The binder covers a surface of β-strands and adjoining loops on uL24, a protein of the bacterial large ribosomal subunit. Lysine, arginine and glutamate side chains lie there among small hydrophobic patches.

Target sequence: MKIKTGDKVRVITGKEKGKEGAVLQVFPQLERVVVEGINLSTRHLRARSKDAPGQKIRFPAPIHISNVSLISAKSGKSGRVGYKIIEKDGVRTKIRVLRSKGTSEDIE

Starting antibody Fv: VH: QVQLVQSGAEVKKPGASVKVSCKASGYISSSDTIHWVRQAPGQGLEWMGYILLGFSFTKYNEKFRGKATMTSDTSASTAYMELSSLRSDDTAVYYCARSTVYFPAMLYWGQGTTVTVSS VL: DIVMTQSPSTLSASVGDRVTITCKASQDIDDLLAWYQQKPGKAPKLLISDADTLQSGVPSRFSGSGSGTEFTLTISSLQPDDFATYFCQQTRDTPRTFGQGTKLEIK

The two are predicted to dock like this:
């Protein structure tokens, strides 16, 4: 999948446009990601005792990958994900690159 | 608190740097967030940024970008904050505090590290 | 940045009094608001999360309320241990922001 857990992304559509966060989880078959601090939903955990009262938690619900763009941790630039093949010690490996406005940057 | 133990007080000259440590005891998960909060003498609390330990992901208050560098050593359950190019107005108590992605309030606080910058 | 404004800055009260501290956010933060108590020379202590959720070990005389942009911390019957500085903090967005603090002093 183009977006991986641990990537930094920016929301590019909707009410949260411009916000950034870490990708906590990916759902490849749904083309969705969970981004820290984005699309928060509320759950109420039930009380366990009078000394351990119920509590409210916030969790980020999945959003479609079309709603985010990848941000390079090195350059801070955002763009689309591309790939290139590298070879080391006879082993060919496909790595991701960030493509923006005529530039490519390794992001792995 | 017993959960977070910070490194000791530092006295520095202007222009120097300092690295403050914050060791967490007990279980640390990938959802744990370590914040850094400063308090200048007689002043309120000021959020500097955080590091999300499981992801080595950082967010900075823009006021401190370039001044503060936050890192971690997950195997040692320790977060670090380095302050560079110290000035006298960097004199403050620096706290680390722990929250999670799912519980964003700062439930556990370190004892604070006093950094004094004087000529 | 979300600005948090506390009032009053200083509050003088006697043991047994009911006191109320207010905190106003510059934009809607839902209920993502925490209250901390800080005594001189000590780290802050979390009292209340999510505007109204009392933390374990915090006396029941403390309560919180509010949502959106206006929030209150109430101490129903002030005790000697309650003389401290109190801070609100929004947990909605980064940068996290604190109110300027309310110093609660003995009258």
């Amino acid at each position: 999948m183009k977006i991986k857990t641990g990537d930094k992304v920016r929301v590019i559509t909707g009410k949260e446009k411009g916000k950034e966060g870490a990708v906590l989880q990916v759902f490849p078959q749904l083309e969705r990601v969970v981004v820290e601090g984005i699309n928060l939903s509320t759950r109420h955990l039930r009380a366990r005792s009078k000394d351990a009262p119920g509590q409210k938690i916030r969790f980020p619900a999945p959003i479609h990958i079309s709603n985010v763009s990848l941000i390079s941790a090195k350059s801070g630039k955002s763009g689309r994900v591309g790939y290139k093949i590298i070879e080391k010690d006879g082993v060919r490996t496909k790595i991701r690159v960030l493509r923006s406005k005529g530039t490519s940057e390794d992001i792995e | 608190q017993v959960q977070l133990v910070q490194s000791g007080a530092e006295v520095k000259k202007p222009g120097a740097s300092v690295k403050v440590s914050c060791k967490a005891s007990g279980y640390i998960s990938s959802s744990d967030t370590i914040h850094w909060v400063r308090q200048a003498p007689g002043q309120g609390l000021e959020w500097m940024g955080y590091i999300l330990l499981g992801f080595s992901f950082t967010k900075y208050n823009e006021k401190f970008r370039g001044k503060a560098t936050m890192t971690s050593d997950t195997s040692a359950s320790t977060a670090y904050m380095e302050l560079s190019s110290l000035r006298s107005d960097d004199t403050a108590v620096y706290y680390c505090a722990r929250s999670t992605v799912y519980f964003p309030a700062m439930l556990y606080w370190g004892q604070g590290t006093t950094v004094t910058v004087s000529s | 940045d979300i600005v948090m404004t506390q009032s009053p800055s200083t509050l003088s009260a006697s043991v047994g009094d009911r006191v109320t501290i207010t905190c106003k956010a510059s934009q809607d933060i839902d209920d993502l608001l925490a209250w901390y108590q800080q005594k001189p020379g000590k780290a802050p202590k979390l009292l209340i999360s999510d505007a109204d959720t009392l933390q374990s070990g915090v006396p029941s005389r403390f309560s919180g309320s509010g949502s959106g942009t206006e929030f209150t911390l109430t101490i129903s019957s002030l005790q000697p241990d309650d003389f401290a500085t109190y801070f609100c903090q929004q947990t909605r967005d980064t940068p996290r922001t604190f109110g300027q603090g309310t110093k609660l002093e003995i009258k």

Binder residues are marked HC (heavy chain) or LC (light chain), and unmarked residues belong to the target. Numbering runs sequentially along each chain. All structures and binding outcomes here are computed, not measured.

## Mutant 1: LC D93->E

What's the verdict on LC D93->E, in CDR-L3?

Prediction: Unfavourable, with weaker binding. LC D93 forms a salt bridge with K19, whereas the mutant cannot be placed reliably on the target. Glutamate keeps the charge, so its extra length may be the difficulty. The starting design stays.

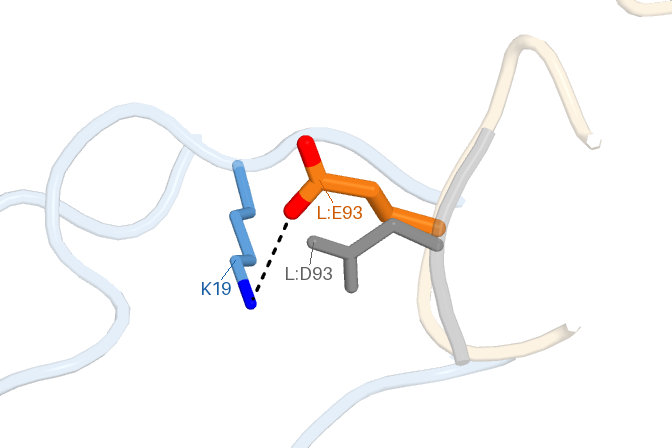
LC D93->E beside K19, with the old side chain gray, the new one orange and the target blue. The close-ups each come from a single predicted structure, whose polar contacts are dashed; the discussion ignores those that don't recur across predictions.

## Mutant 2: LC R92->K

Would LC R92->K, in CDR-L3, make the antibody bind any differently?

Prediction: No, essentially no differently. Arginine sits near the similarly charged K19. Lysine makes no lasting target contact, while HC F103 gains one with Q55. Exchanging positive residues here seems to matter little, and the mutation is not kept.

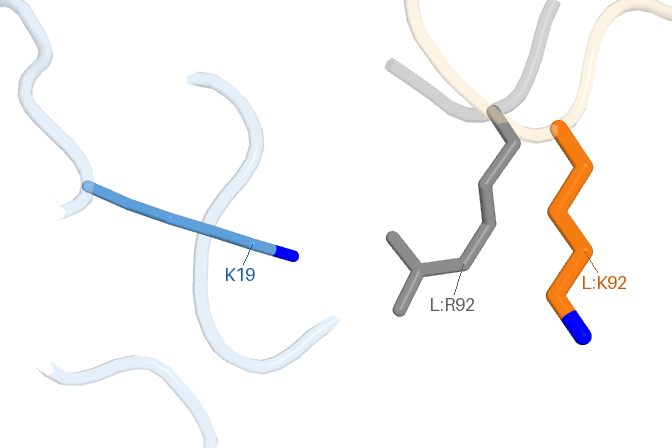
LC R92->K beside the target's K19.

## Mutant 3: HC Y102->H

Keep, cut or indifferent: what's the call on HC Y102->H, in CDR-H3?

Prediction: Keep; binding improves. Tyrosine rests against F59 and P60, and its backbone hydrogen-bonds to that of R58. Histidine gives up P60 but retains the rest, and its side chain adds a hydrogen bond to the R58 backbone. That bond plausibly anchors the loop better against the strand. This becomes the best design so far.

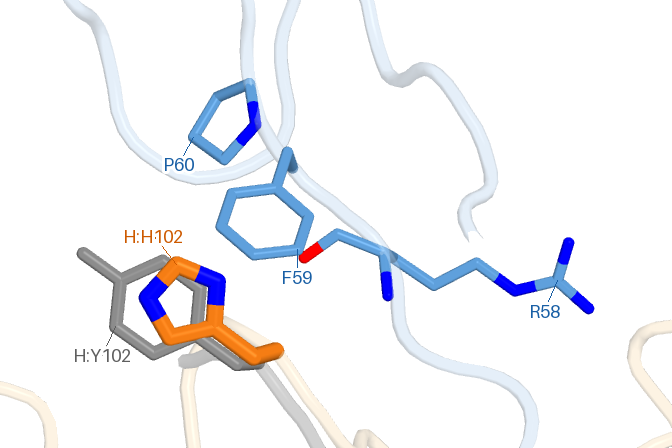
HC Y102->H with the target's R58, F59 and P60.

## Mutant 4: HC F57->Q

What's the verdict on HC F57->Q, in CDR-H2?

Prediction: Unfavourable, with much weaker binding. Phenylalanine lies over K8, G21 and A22, and with glutamine no dependable binding arrangement emerges. The small glycine and alanine probably leave a flat patch that suits a ring better than a flexible amide.

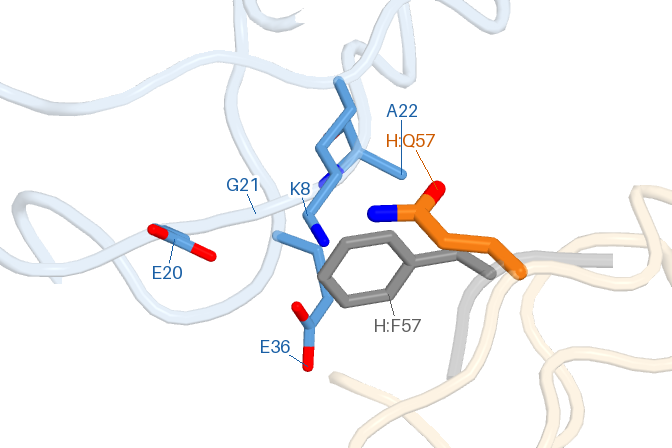
HC F57->Q laid onto the earlier design's pose, near K8, G21 and A22.

## Mutant 5: HC Y50->G

Would HC Y50->G, in CDR-H2, change binding relative to the best design so far?

Prediction: No, it stays about the same. Glycine loses tyrosine's hydrogen bond to E36 and makes no steady contact of its own, while HC P104 settles against R58. The bond appears dispensable, or its loss is offset. Tyrosine stays.

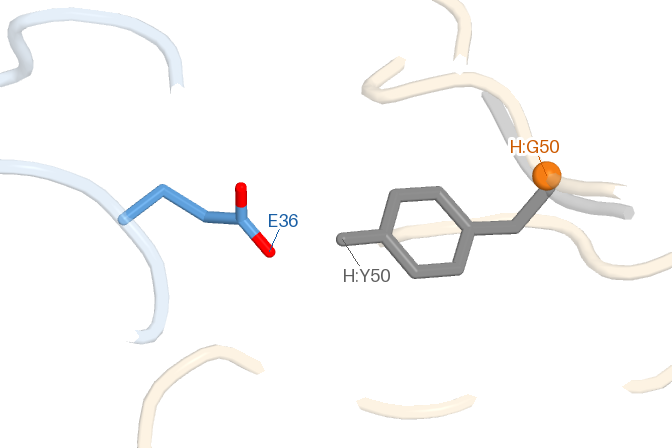
HC Y50->G beside the target's E36.

## Mutant 6: HC F55->S

Make a call on HC F55->S, in CDR-H2: keep, cut or indifferent?

Prediction: Cut; binding worsens sharply. The ring covers T5, G6 and L24, but with serine the antibody's placement becomes uncertain. A small polar side chain probably cannot replace that hydrophobic cover.

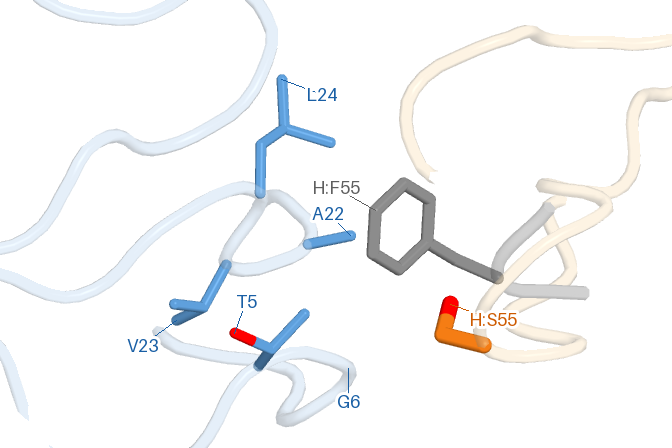
HC F55->S near the target's T5, G6 and L24.

## Mutant 7: HC Y50->F

What's the verdict on HC Y50->F, in CDR-H2?

Prediction: Unfavourable, with far weaker binding. The hydroxyl that bonds to E36 is gone, and the complex is no longer modelled reliably. Glycine loses that bond without harm, so the bond alone cannot explain this. Perhaps a bulky ring with no polar partner for E36 is worse than an empty space.

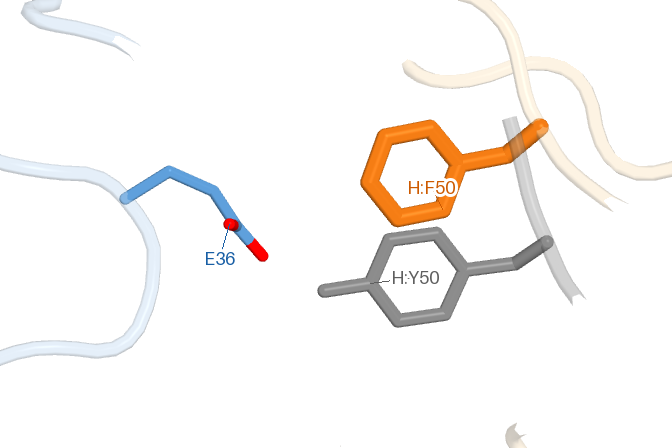
HC Y50->F beside the target's E36.

## Mutant 8: HC F55->W

Would the antibody bind any differently with HC F55->W, in CDR-H2?

Prediction: Yes, more weakly. Tryptophan meets T5, G6 and L24 just as phenylalanine does, so the contacts do not explain the loss. It costs less than serine, suggesting that a ring helps but its size or shape also matters.

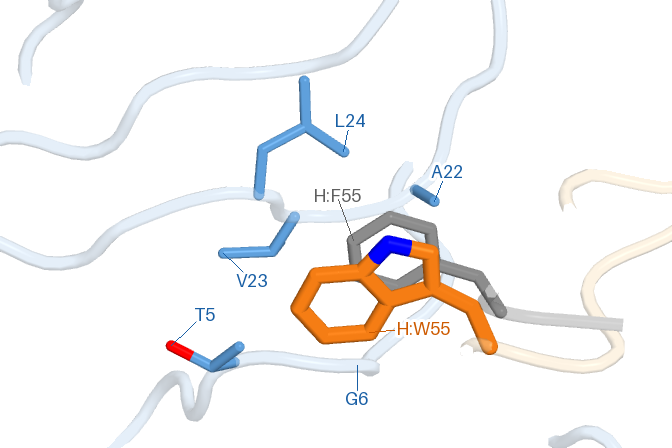
HC F55->W near the target's T5, G6 and L24.

## Mutant 9: HC L52->H

Keep, cut or indifferent for HC L52->H, in CDR-H2?

Prediction: Cut; binding worsens greatly. Leucine leans against E36, while the histidine mutant finds no convincing fit. A rigid polar ring may sit poorly in a space that accommodates leucine.

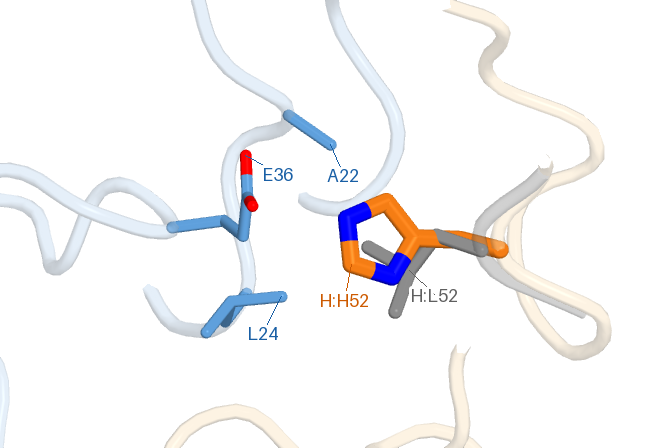
HC L52->H laid onto the earlier design's pose, near A22, L24 and E36.

## Mutant 10: HC F55->E

What's the verdict on HC F55->E, in CDR-H2?

Prediction: Unfavourable, with much weaker binding. Without the ring over T5, G6 and L24, the bound position is again unclear. Glutamate is costly to shield from water, and this patch seems to offer little in return.

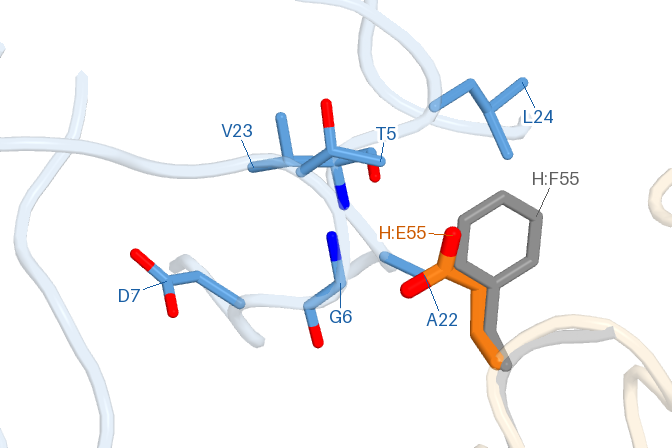
HC F55->E laid onto the earlier design's pose, near T5, G6, D7 and L24.

## Mutant 11: HC H102->E

Would HC H102->E, in CDR-H3, make the antibody bind any differently?

Prediction: Yes, far more weakly. Histidine bonds to the R58 backbone and touches F59, whereas glutamate yields no trustworthy complex. An acid might seem suited to a nearby arginine, but this position engages backbone and an aromatic neighbour, which probably favour histidine or tyrosine.

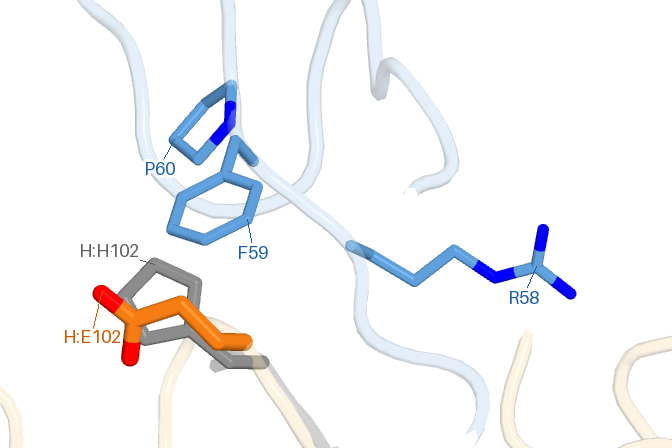
HC H102->E with the target's R58, F59 and P60.

## Mutant 12: LC D50->R

What's the call on LC D50->R, in CDR-L2: keep, cut or indifferent?

Prediction: Cut; binding worsens severely. Aspartate lies against K56 and forms a salt bridge with R58. With arginine, the antibody has no well-defined placement, probably because the charge reversal turns attraction into repulsion.

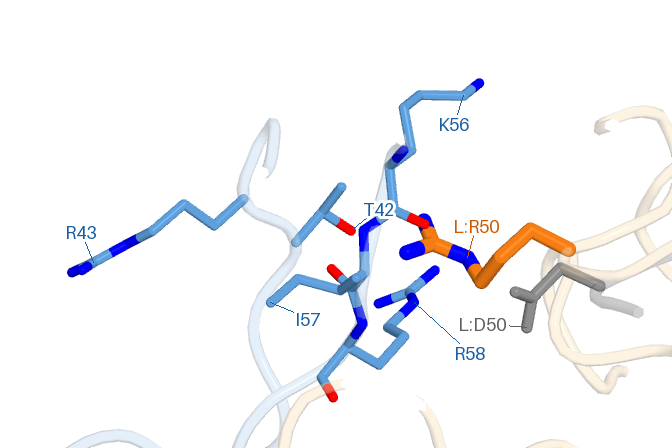
LC D50->R near the target's K56, I57 and R58.

## Mutant 13: HC P104->F

What's the verdict on HC P104->F, in CDR-H3?

Prediction: Favourable; binding improves. Proline only grazes R58, whereas phenylalanine presses against both L40 and R58. A ring can cover leucine and lie along arginine, which apparently outweighs the contact lost between HC V101 and P60. The mutation joins HC Y102->H in the best design so far.

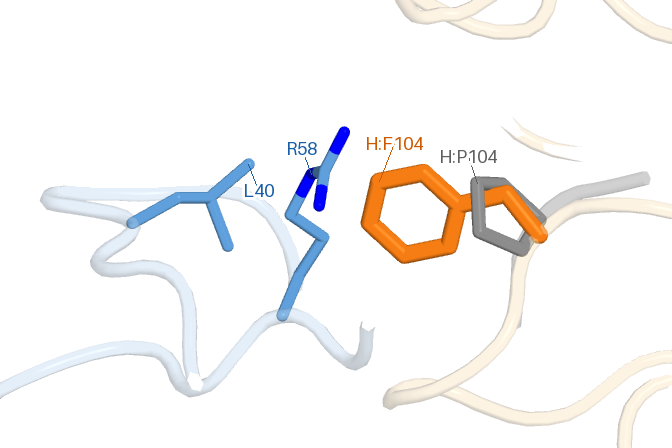
HC P104->F with the target's L40 and R58.

## Mutant 14: LC T53->S

Would LC T53->S, in CDR-L2, alter binding?

Prediction: No, not appreciably. Threonine rests on Q55, while serine just brushes K56, and LC S56 loses a hydrogen bond to the backbone of the target's D51. These contacts seem to contribute little. Threonine stays.

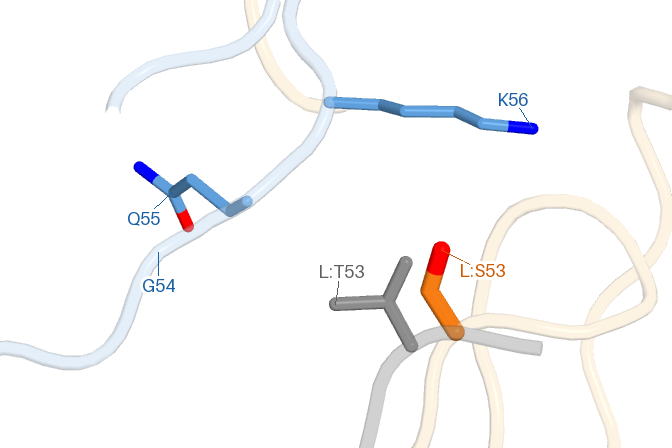
LC T53->S with the target's G54, Q55 and K56.

## Mutant 15: LC L32->F

Keep, cut or indifferent for LC L32->F, in CDR-L1?

Prediction: Keep; binding improves. Leucine contacts R58, and phenylalanine reaches L40 as well. LC D50 also gains a backbone hydrogen bond with K56, while LC S56 loses its bond to the target's D51. The new ring probably helps HC F104 bury their shared patch. This is now the best design so far.

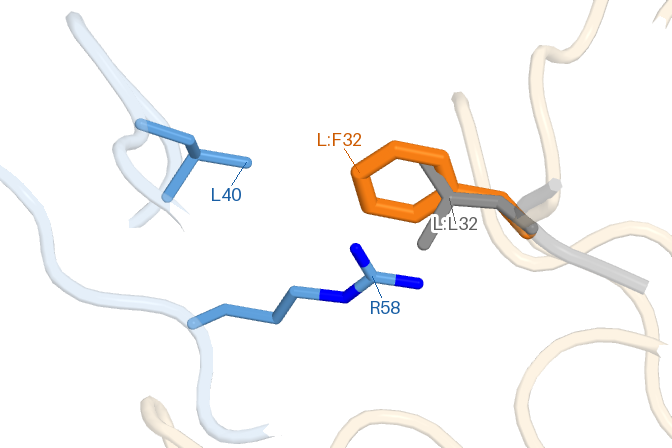
LC L32->F with the target's L40 and R58.

## Mutant 16: HC L52->F

What's the verdict on HC L52->F, in CDR-H2?

Prediction: Unfavourable, with weaker binding. Leucine now only skims A22, L24 and E36. Phenylalanine meets A22 and E36 more fully, and LC S56 regains its bond to D51, but HC V101 loses contact with E36. As with histidine, a ring here may crowd its neighbours.

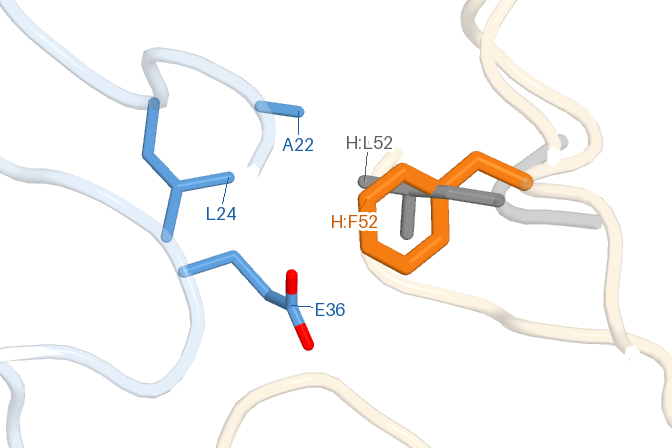
HC L52->F with the target's A22, L24 and E36.

## Mutant 17: HC Y50->K

Would the antibody bind any differently with HC Y50->K, in CDR-H2?

Prediction: No, essentially no differently. A salt bridge replaces the hydrogen bond to E36, and HC K59 trades its bond to the E20 backbone for a salt bridge with E20. The cost of drawing charges out of water may cancel their attraction. Tyrosine is retained.

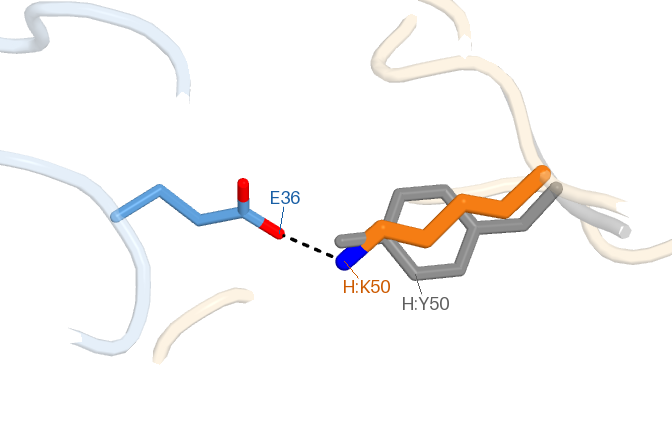
HC Y50->K beside the target's E36.

## Mutant 18: HC F57->Y

Make a call on HC F57->Y, in CDR-H2: keep, cut or indifferent?

Prediction: Indifferent; binding is flat. Either ring covers K8, G21 and A22, so the hydroxyl seems to add little. Elsewhere, HC Y50 settles against E36 as HC V101 leaves it, and LC S56 regains its bond to D51. Phenylalanine stays.

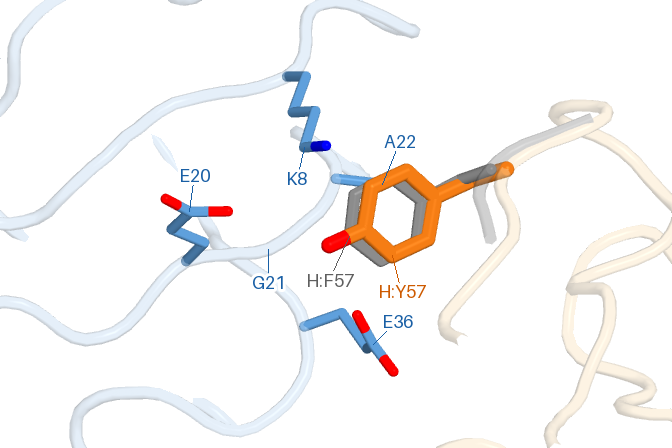
HC F57->Y near the target's K8, G21 and A22.

## The resulting design

The best design overall carries HC Y102->H, HC P104->F and LC L32->F. It is predicted to bind far better than the start, with moderate confidence in the modelled interface.

Final sequence: VH: QVQLVQSGAEVKKPGASVKVSCKASGYISSSDTIHWVRQAPGQGLEWMGYILLGFSFTKYNEKFRGKATMTSDTSASTAYMELSSLRSDDTAVYYCARSTVHFFAMLYWGQGTTVTVSS VL: DIVMTQSPSTLSASVGDRVTITCKASQDIDDFLAWYQQKPGKAPKLLISDADTLQSGVPSRFSGSGSGTEFTLTISSLQPDDFATYFCQQTRDTPRTFGQGTKLEIK

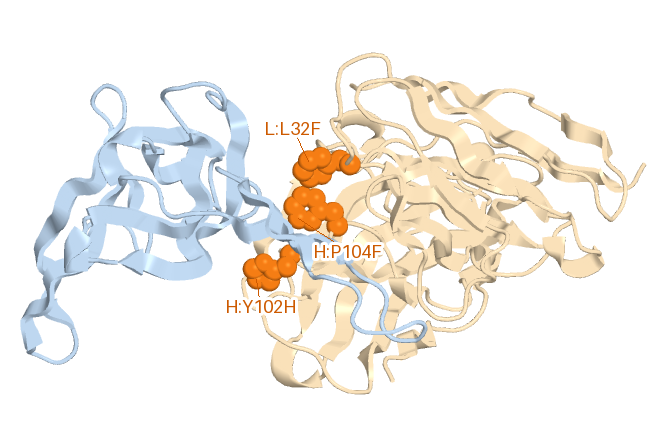
The whole final complex, with the target pale blue, the binder pale orange and side chains that differ from the start as orange spheres.

## What this target wants

Around L40 and R58, the predictions favour phenylalanine at both HC 104 and LC 32, with histidine at HC 102 bonding to the R58 backbone and touching I57 and F59. Acids border this region: LC D31 pairs with K56 and R58, LC D50 with R58, and LC D52 with K56. Opposite K19, aspartate is preferred to glutamate at LC 93.

In CDR-H2, the predictions favour phenylalanine at HC 55 over T5, G6 and L24, phenylalanine or tyrosine at HC 57 over K8, G21 and A22, and leucine at HC 52. HC 50 accepts tyrosine, lysine or glycine. In the light chain, conservative swaps at LC 53 and LC 92 make little computed difference.

The predictions argue against replacing the rings at HC 55, HC 57 or HC 102 with small or flexible polar side chains, and against arginine at LC 50. They also disfavour tryptophan at HC 55, rings at HC 52 and phenylalanine at HC 50, so an aromatic side chain appears useful only where the local shape and polarity suit it.